Reading a nanobody interface, mutation by mutation

The target is a DUF5329 domain-containing protein from Paracoccus, possibly one domain of it: MSAMKPAALALLVALAHPAQAEAPPPVVAQEIEALLDSIESSGCRFNRNGTWYAAEKVRPHLQTKLDYIAKRGKLTSTEQFIDLAASKSSVSGKPYLIQCGSDPEQASRAWLLQKLKALRS

The starting binder is a nanobody (VHH): QVQLVESGGGLVQAGDSLRLSCAASGRTSSVFLMGWFRQAPGKERERVASINRVTGSTDYADSVKGRFTISRDNAKRTLYLQMNTLKPEDTAVYYCAAKDLNNRLYWGQGTQVTVSS

This is the structural model for those sequences.
């Protein structure tokens, strides 16, 4: 009669207890949400690697990146999120672009930083 | 895409208090700044108070500082203006306003506040 020990069960529990990834500060989470919502409601289109996407398609794509970045590491500022997720392709190095109405296209990074400045004013 | 509906106005005596409410609906997620404006007959609409929904920062017109308090309930998507020590010169139509990050400005229909001496 071999005792399947509580140690085997404790090992499974210990392996199943990853420390919760550190959530971003509440203000950073709120700023990011506001920026993603402003993209979604902007009426603009977003260029990634030469292809233009409607704002409504961009919002969930950036949400997926946010979820990934937050789970893998410490996200400590909104600027960090903008740089990691919304500024340029990590594959091609090409900057992401945005175009709103009849305005000239511009870098997504610059557009988002302007919105962030407005949000903080 | 944002609808604002004010309530709580009425006729009161000088020195009384009132609380105005503004229910927000629609695409409110990118609204970052909300506030109260008022317009007395024959005068231009003026800002009374504002609140940043993300930072919580508030600002008040000098004429209402110490008497009026702006606040919000994000769960109910409702903005409040607590108006204490009301004066006849506070008589106006009070409007709720919201500004989103795409520079769109939204207005409610207004609620009348009348303060008799």
């Amino acid at each position: 009669m071999s005792a399947m020990k509580p140690a085997a069960l404790a090992l499974l529990v210990a392996l199943a207890h990853p420390a919760q990834a550190e959530a971003p500060p509440p203000v950073v989470a709120q700023e990011i949400e506001a920026l993603l919502d402003s993209i979604e409601s902007s009426g603009c289109r977003f260029n990634r690697n030469g292809t233009w996407y409607a704002a409504e398609k961009v919002r969930p794509h950036l949400q997926t990146k946010l979820d990934y970045i937050a789970k893998r590491g410490k996200l400590t500022s909104t600027e960090q999120f903008i740089d990691l997720a919304a500024s340029k392709s990590s594959v091609s190095g090409k900057p992401y672009l945005i175009q709103c109405g009849s305005d000239p296209e511009q870098a997504s990074r610059a557009w988002l930083l302007q919105k962030l400045k407005a949000l903080r004013s | 895409q944002v609808q604002l509906v004010e309530s709580g106005g009425g006729l009161v005596q000088a020195g009384d208090s009132l609380r105005l409410s503004c229910a927000a609906s629609g695409r409110t997620s990118s609204v970052f700044l909300m506030g109260w404006f008022r317009q007395a007959p024959g005068k231009e609409r003026e800002r009374v108070a504002s609140i940043n929904r993300v930072t919580g920062s508030t600002d008040y017109a000098d004429s209402v500082k110490g008497r009026f308090t702006i606040s919000r309930d994000n769960a109910k998507r409702t903005l409040y203006l607590q108006m204490n020590t009301l004066k006849p010169e506070d008589t106006a139509v009070y409007y709720c306003a919201a500004k989103d990050l795409n520079n769109r400005l939204y207005w409610g229909q207004g609620t009348q506040v009348t303060v008799s001496s």

The site spans two mainly helical stretches of the target, Val27 to Ser42 and Trp111 to Ser121, with Arg59 nearby. Numbering is sequential along each chain rather than by antibody convention. Nothing here is measured: structures and binding outcomes alike are computed. Each trial mutates the current lead, the best design so far.

Problem: The first trial puts tyrosine in place of Leu101 in the binder's CDR3. The leucine lies against target Ala34, Ser38, Ala118 and Leu119, and its backbone hydrogen-bonds to Lys115. Does this weaken or strengthen the grip?

Solution: It greatly weakens the predicted grip. No reliable bound arrangement emerges, probably because the ring is too bulky for this space between helices.

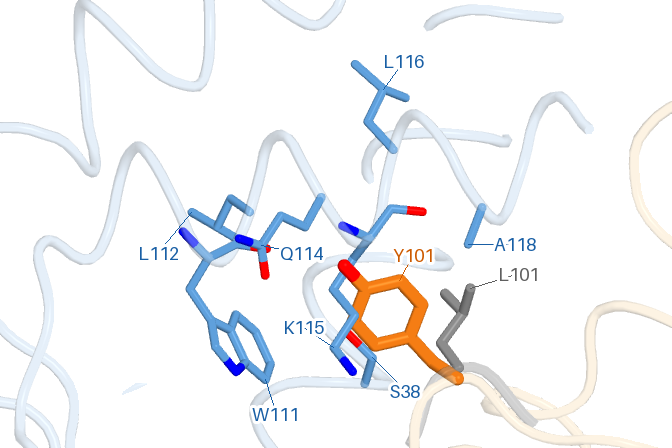
Tyrosine in place of Leu101, overlaid on the earlier pose near Ser38, Lys115 and Ala118, with the old side chain gray, the new one orange and target residues blue. Each close-up shows one of several predicted models, with close polar atoms joined by dashes; a bond that most other predictions lack is treated as absent in the text.

Problem: CDR1's Ser29 touches and hydrogen-bonds to target Asp37. Compared with the current lead, does tyrosine in place of Ser29 improve binding?

Solution: No, predicted binding is on a par. The tyrosine rests against target Glu33 and Asp37, while binder Ser30 takes over hydrogen bonding to Asp37, which may compensate.

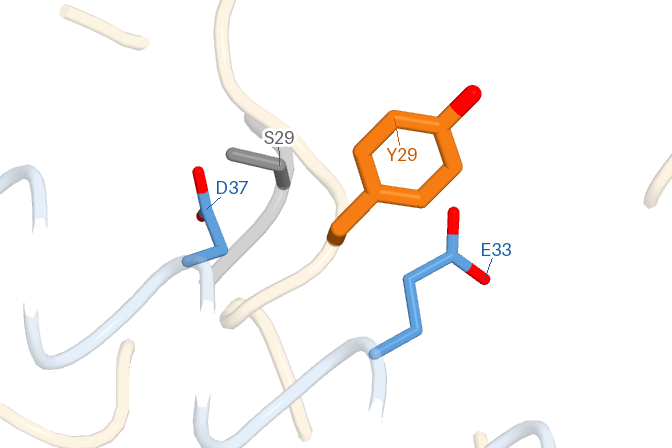
Tyrosine in place of Ser29, with target Glu33 and Asp37.

Problem: Ser57, in CDR2, has no lasting contact with the target. How does arginine in place of Ser57 affect the bound state?

Solution: The modelled bound state is stabilised, and this becomes the current lead. Arginine hydrogen-bonds to the backbone of target Arg120 and Ser121 and touches Ser121. Its length probably brings hydrogen-bond donors to a chain end that serine cannot reach.

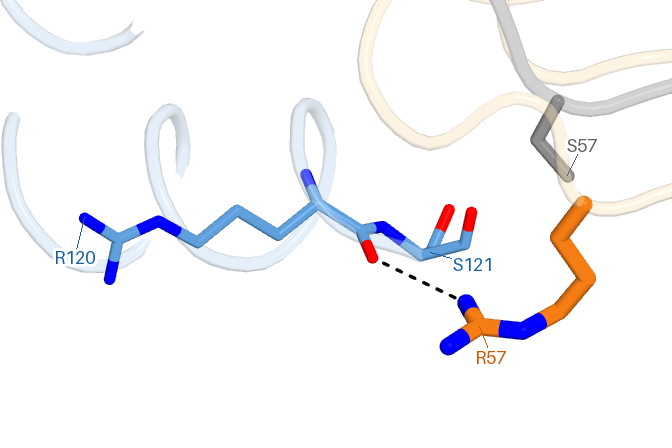
Arginine in place of Ser57, with target Arg120 and Ser121.

Problem: Nearby in CDR2, Thr55 leans on target Arg120. Does valine in place of Thr55 loosen or tighten the grip?

Solution: Neither, the computed grip is essentially unchanged, and threonine stays. The similarly shaped valine keeps the contact, suggesting the hydroxyl is dispensable here. Elsewhere, binder Arg27 forms a salt bridge with target Asp37 but approaches the like-charged Arg59.

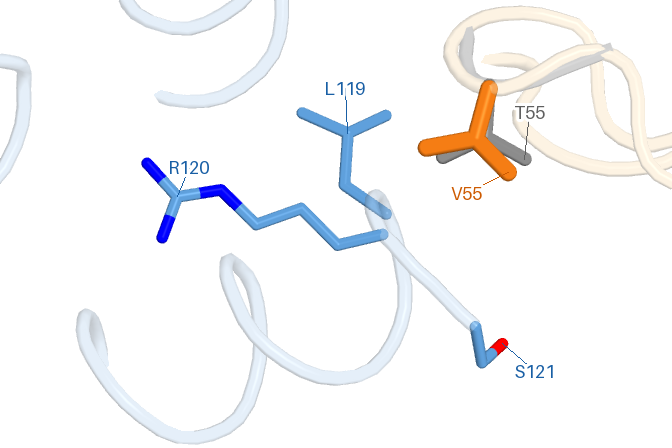
Valine in place of Thr55, with target Leu119, Arg120 and Ser121.

Problem: CDR3's Asn102 hydrogen-bonds to target Ser41 and the backbone of Ser38, and touches Ser42. Does the version with glutamine in place of Asn102 bind better?

Solution: No, predicted binding declines sharply. Glutamine keeps the backbone bond and the Ser42 contact, but bonds to the Ser38 side chain instead of Ser41. The extra methylene seems to put the amide out of register.

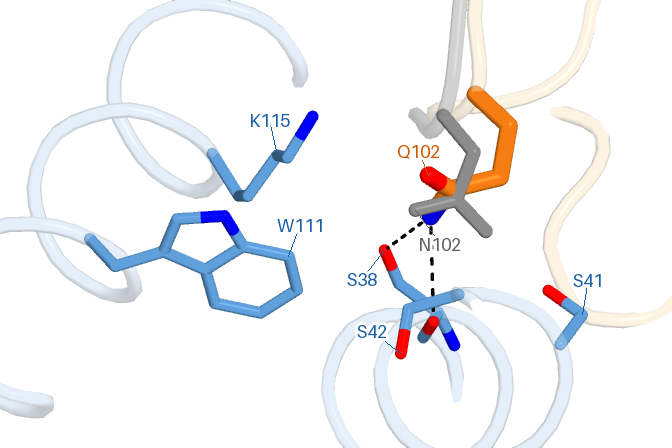
Glutamine in place of Asn102, with target Ser38, Ser41 and Ser42.

Problem: In CDR2, Asn52 hydrogen-bonds to the backbone of target Leu119 and Ser121. What does arginine in place of Asn52 do to the bound state?

Solution: It is predicted to stabilise it, and the mutation joins Arg57 in the current lead. Arg52 lies against Ser121 and hydrogen-bonds to it; positive charge may suit the carboxylate ending the modelled chain. Other contacts shift too: binder Arg27 pairs with Asp37 and nears Arg59, Leu101 gains contact with Ala118 as Phe32 loses it, and Ser30 leaves Asp37.

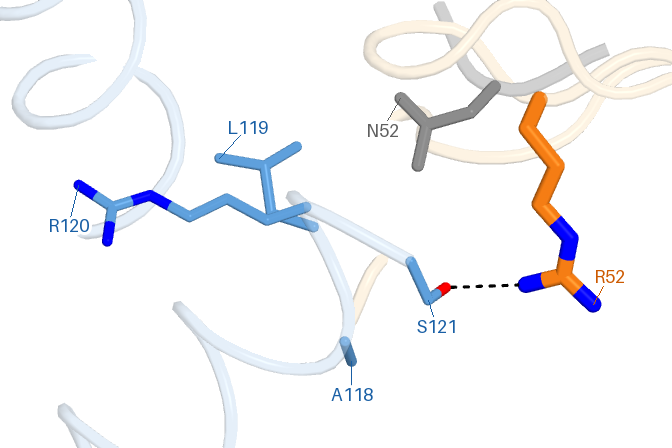
Arginine in place of Asn52, with target Leu119 and Ser121.

Problem: Phe32, in CDR1, sits against target Leu119. Is the grip weaker or stronger with methionine in place of Phe32?

Solution: Neither, the predicted grip is much the same, so phenylalanine remains. Methionine touches Ala118 instead, and binder Arg52 gains a hydrogen bond to that residue's backbone. One nonpolar contact apparently substitutes for another.

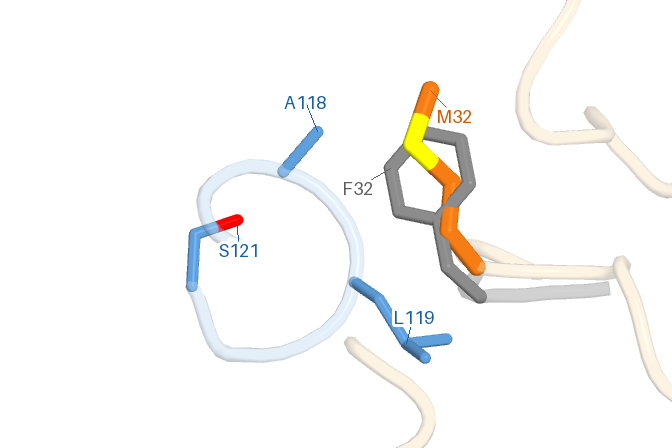
Methionine in place of Phe32, with target Ala118 and Leu119.

Problem: Binder Asn102 still bonds to target Ser38 and Ser41 and touches Ser42. Does histidine in place of Asn102 improve on the current lead?

Solution: No, computed binding falls steeply. Histidine keeps both hydrogen bonds and presses against Ser38, Ser41, Ser42 and Trp111. CDR1 contacts rearrange, with Arg27 losing its salt bridges to target Asp37 and Glu40. The ring may be too large to fit without shifting the binder, so more contact need not help.

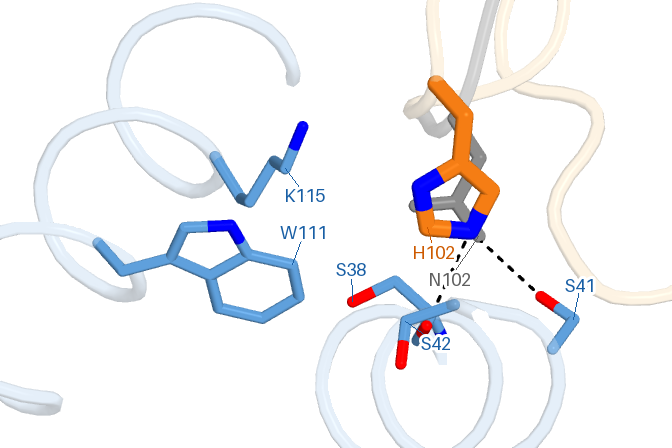
Histidine in place of Asn102, with target Ser38, Ser41, Ser42 and Trp111.

Problem: Lys99, in CDR3, makes no persistent target contact. How would you describe the impact of arginine in place of Lys99 on the bound state?

Solution: The modelled bound state is essentially unaltered, and lysine stays. Arginine finds no steady partner either, so the same charge presumably remains outside the interface.

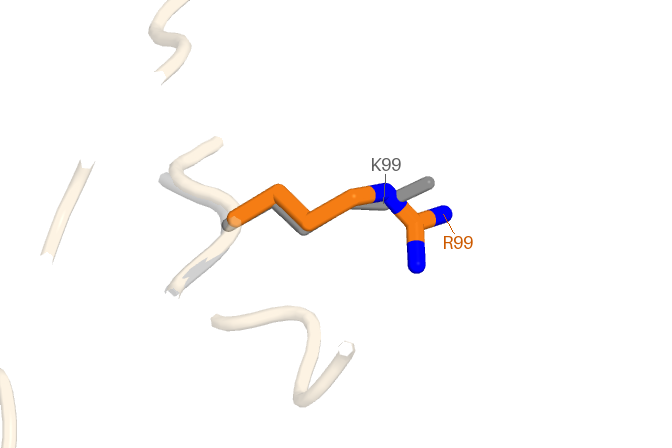
Arginine in place of Lys99, with no target residue close enough to draw.

Problem: Binder Leu101 nestles among target Ala34, Ser38, Lys115, Ala118 and Leu119. Does glutamate in place of Leu101 weaken or strengthen the grip?

Solution: It severely weakens the predicted grip, and no dependable pose is found. Although Lys115 is close, burying a carboxylate in largely nonpolar surroundings probably costs more than any charge pairing could repay.

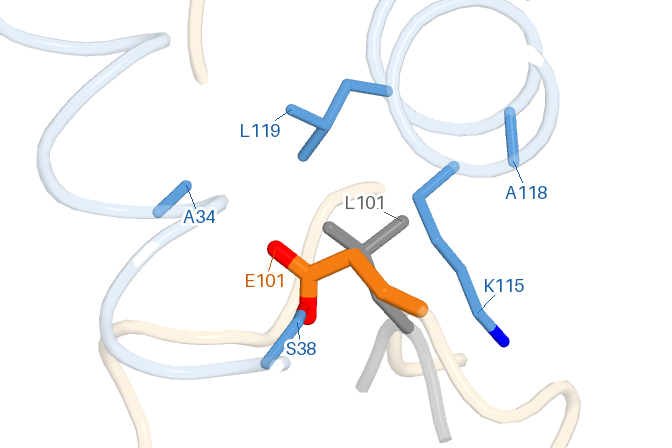
Glutamate in place of Leu101, with target Ala34, Ser38, Lys115, Ala118 and Leu119.

Problem: The next trial puts phenylalanine in place of Asn102, the binder residue facing target Ser38, Ser41 and Ser42. Has binding improved?

Solution: No, predicted binding is far poorer, with no trustworthy placement on the target. Phenylalanine cannot make asparagine's side-chain hydrogen bonds and, like glutamine and histidine, is probably too big.

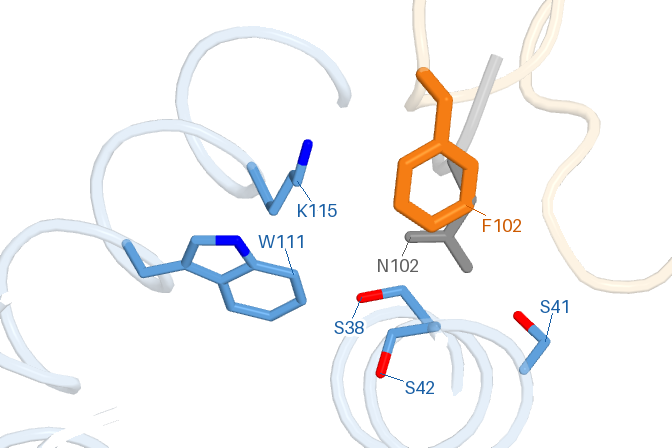
Phenylalanine in place of Asn102, with target Ser38, Ser41 and Ser42.

Problem: CDR1's Arg27 touches target Asp37 and forms salt bridges with it and Glu40, while lying near the positive Arg59. How does tyrosine in place of Arg27 affect the bound state?

Solution: The computed bound state is about as stable as before, and arginine is retained. Tyrosine makes no steady contact, while binder Ser30 and Thr55 pick up contacts and Leu101 loses Ala118. The salt bridges may be worth little, perhaps offset by repulsion from Arg59.

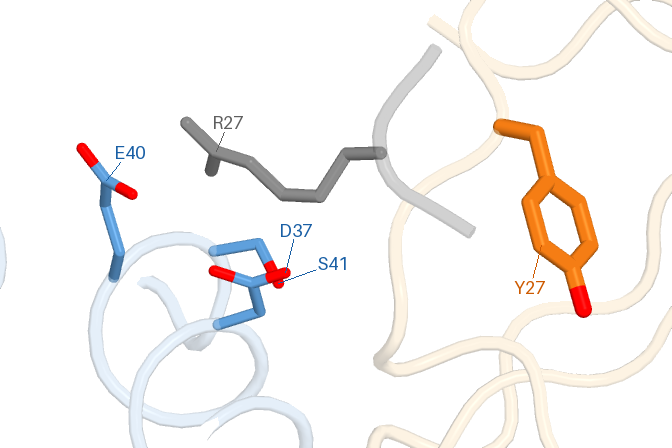
Tyrosine in place of Arg27, with target Asp37, Glu40 and Ser41.

Problem: Val54, in CDR2, touches target Leu119 and Arg120. Does methionine in place of Val54 loosen or tighten the grip?

Solution: It tightens the predicted grip and enters the current lead. Methionine contacts only Leu119, and binder Ser29 gains contact with Asp37. These contacts do not clearly explain the gain, though a flexible nonpolar chain may fit Leu119 more closely.

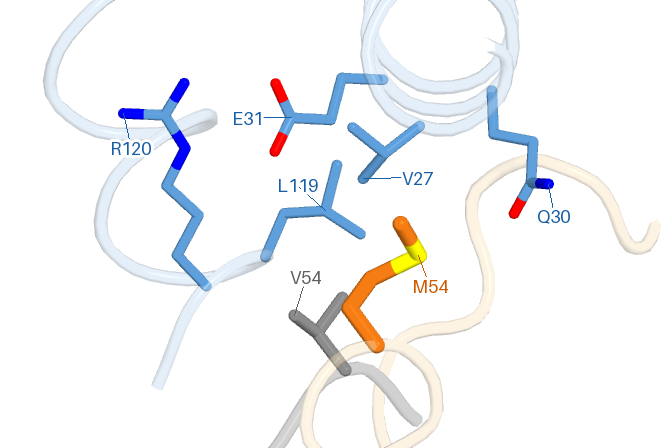
Methionine in place of Val54, with target Val27, Gln30, Glu31, Leu119 and Arg120.

Problem: CDR1's Ser30 rests on target Ser38. Does the version with valine in place of Ser30 bind better than the current lead?

Solution: No, predicted binding is comparable, so serine stays. Valine touches both Asp37 and Ser38, but binder Ser29 loses its packing against Asp37 and Arg27 its salt bridge there. Gains and losses plausibly cancel.

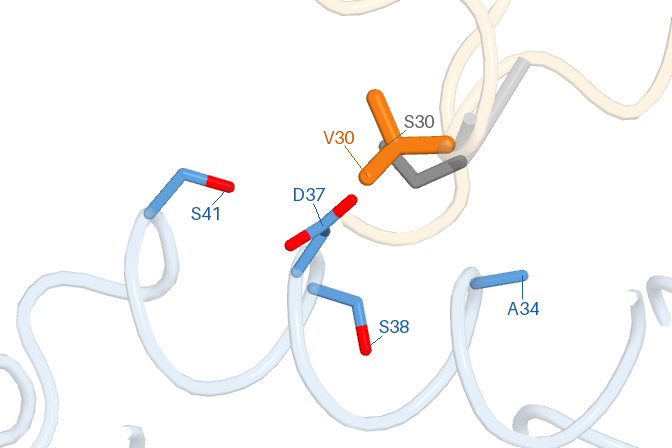
Valine in place of Ser30, with target Asp37 and Ser38.

Problem: Binder Arg52 touches and hydrogen-bonds to target Ser121. What is the impact of glutamine in place of Arg52 on the bound state?

Solution: The modelled bound state is destabilised, so arginine stays. Glutamine touches Ser121 but bonds to the Leu119 backbone, as asparagine did. Binder Thr55 loses a bond to the Ser121 backbone while Arg57 gains one. Both neutral amides trail arginine, suggesting that its reach or charge matters.

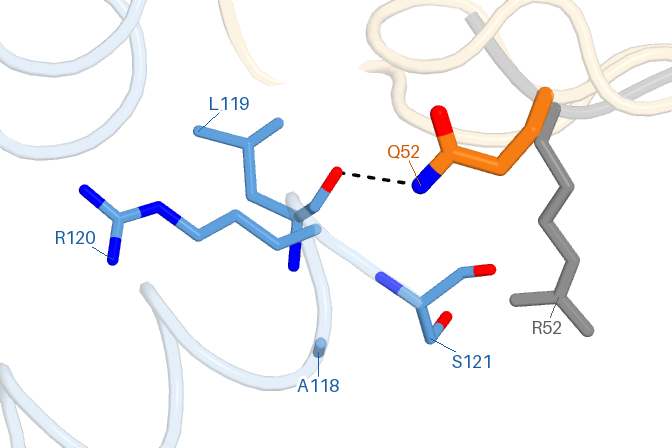
Glutamine in place of Arg52, with target Leu119 and Ser121.

Problem: Binder Leu101 meets target Ala34, Ser38, Ala118 and Leu119, and both touches Lys115 and bonds to it through the backbone. Is the grip weaker or stronger with glycine in place of Leu101?

Solution: The predicted grip is weaker. The backbone bond survives, but all the side-chain packing vanishes. Leaving this space empty seems costly, though less disruptive than inserting a bulky ring or a charge.

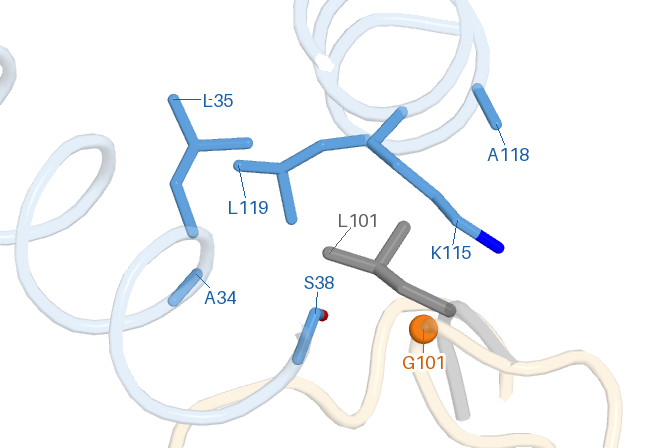
Glycine in place of Leu101, with target Ala34, Ser38, Lys115, Ala118 and Leu119.

The best design overall carries arginine in place of Ser57, arginine in place of Asn52 and methionine in place of Val54: QVQLVESGGGLVQAGDSLRLSCAASGRTSSVFLMGWFRQAPGKERERVASIRRMTGRTDYADSVKGRFTISRDNAKRTLYLQMNTLKPEDTAVYYCAAKDLNNRLYWGQGTQVTVSS

Its modelled interface is confident, and it is predicted to bind far better than the starting nanobody.

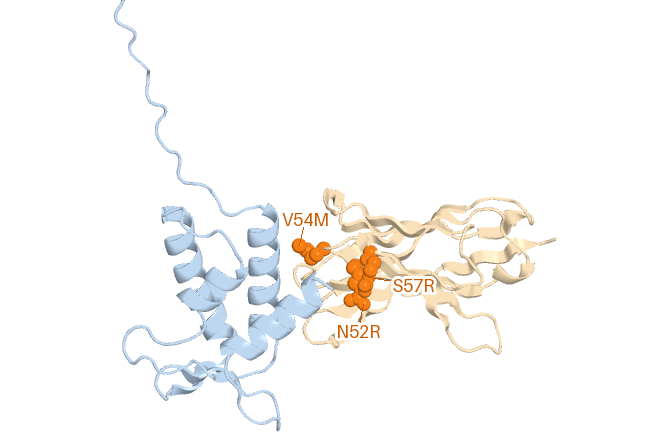
The whole final complex, with the target pale blue, the binder pale orange and the side chains that differ from the start as orange spheres.

So what does this target want? The predictions favor a medium-sized aliphatic residue, leucine, at binder position 101, between target Ala34, Ser38, Lys115, Ala118 and Leu119. At 102 they favor asparagine, whose short amide suits target Ser38 and Ser41. They count against tyrosine, glutamate or glycine at 101, and against every larger replacement tried at 102.

In CDR2, the predictions favor methionine at 54 beside target Leu119 and arginine, rather than a neutral amide, at 52 against Ser121. They also favor arginine at 57, although it holds no steady contact in the final model. Both arginines may depend on Ser121 ending the chain, which could differ in a longer protein. Binder positions 27, 29, 30, 32, 55 and 99 each tolerate the replacement tried without a predicted gain, so the priority is to preserve Leu101 and Asn102 and fit CDR2 to the end of the target's last helix.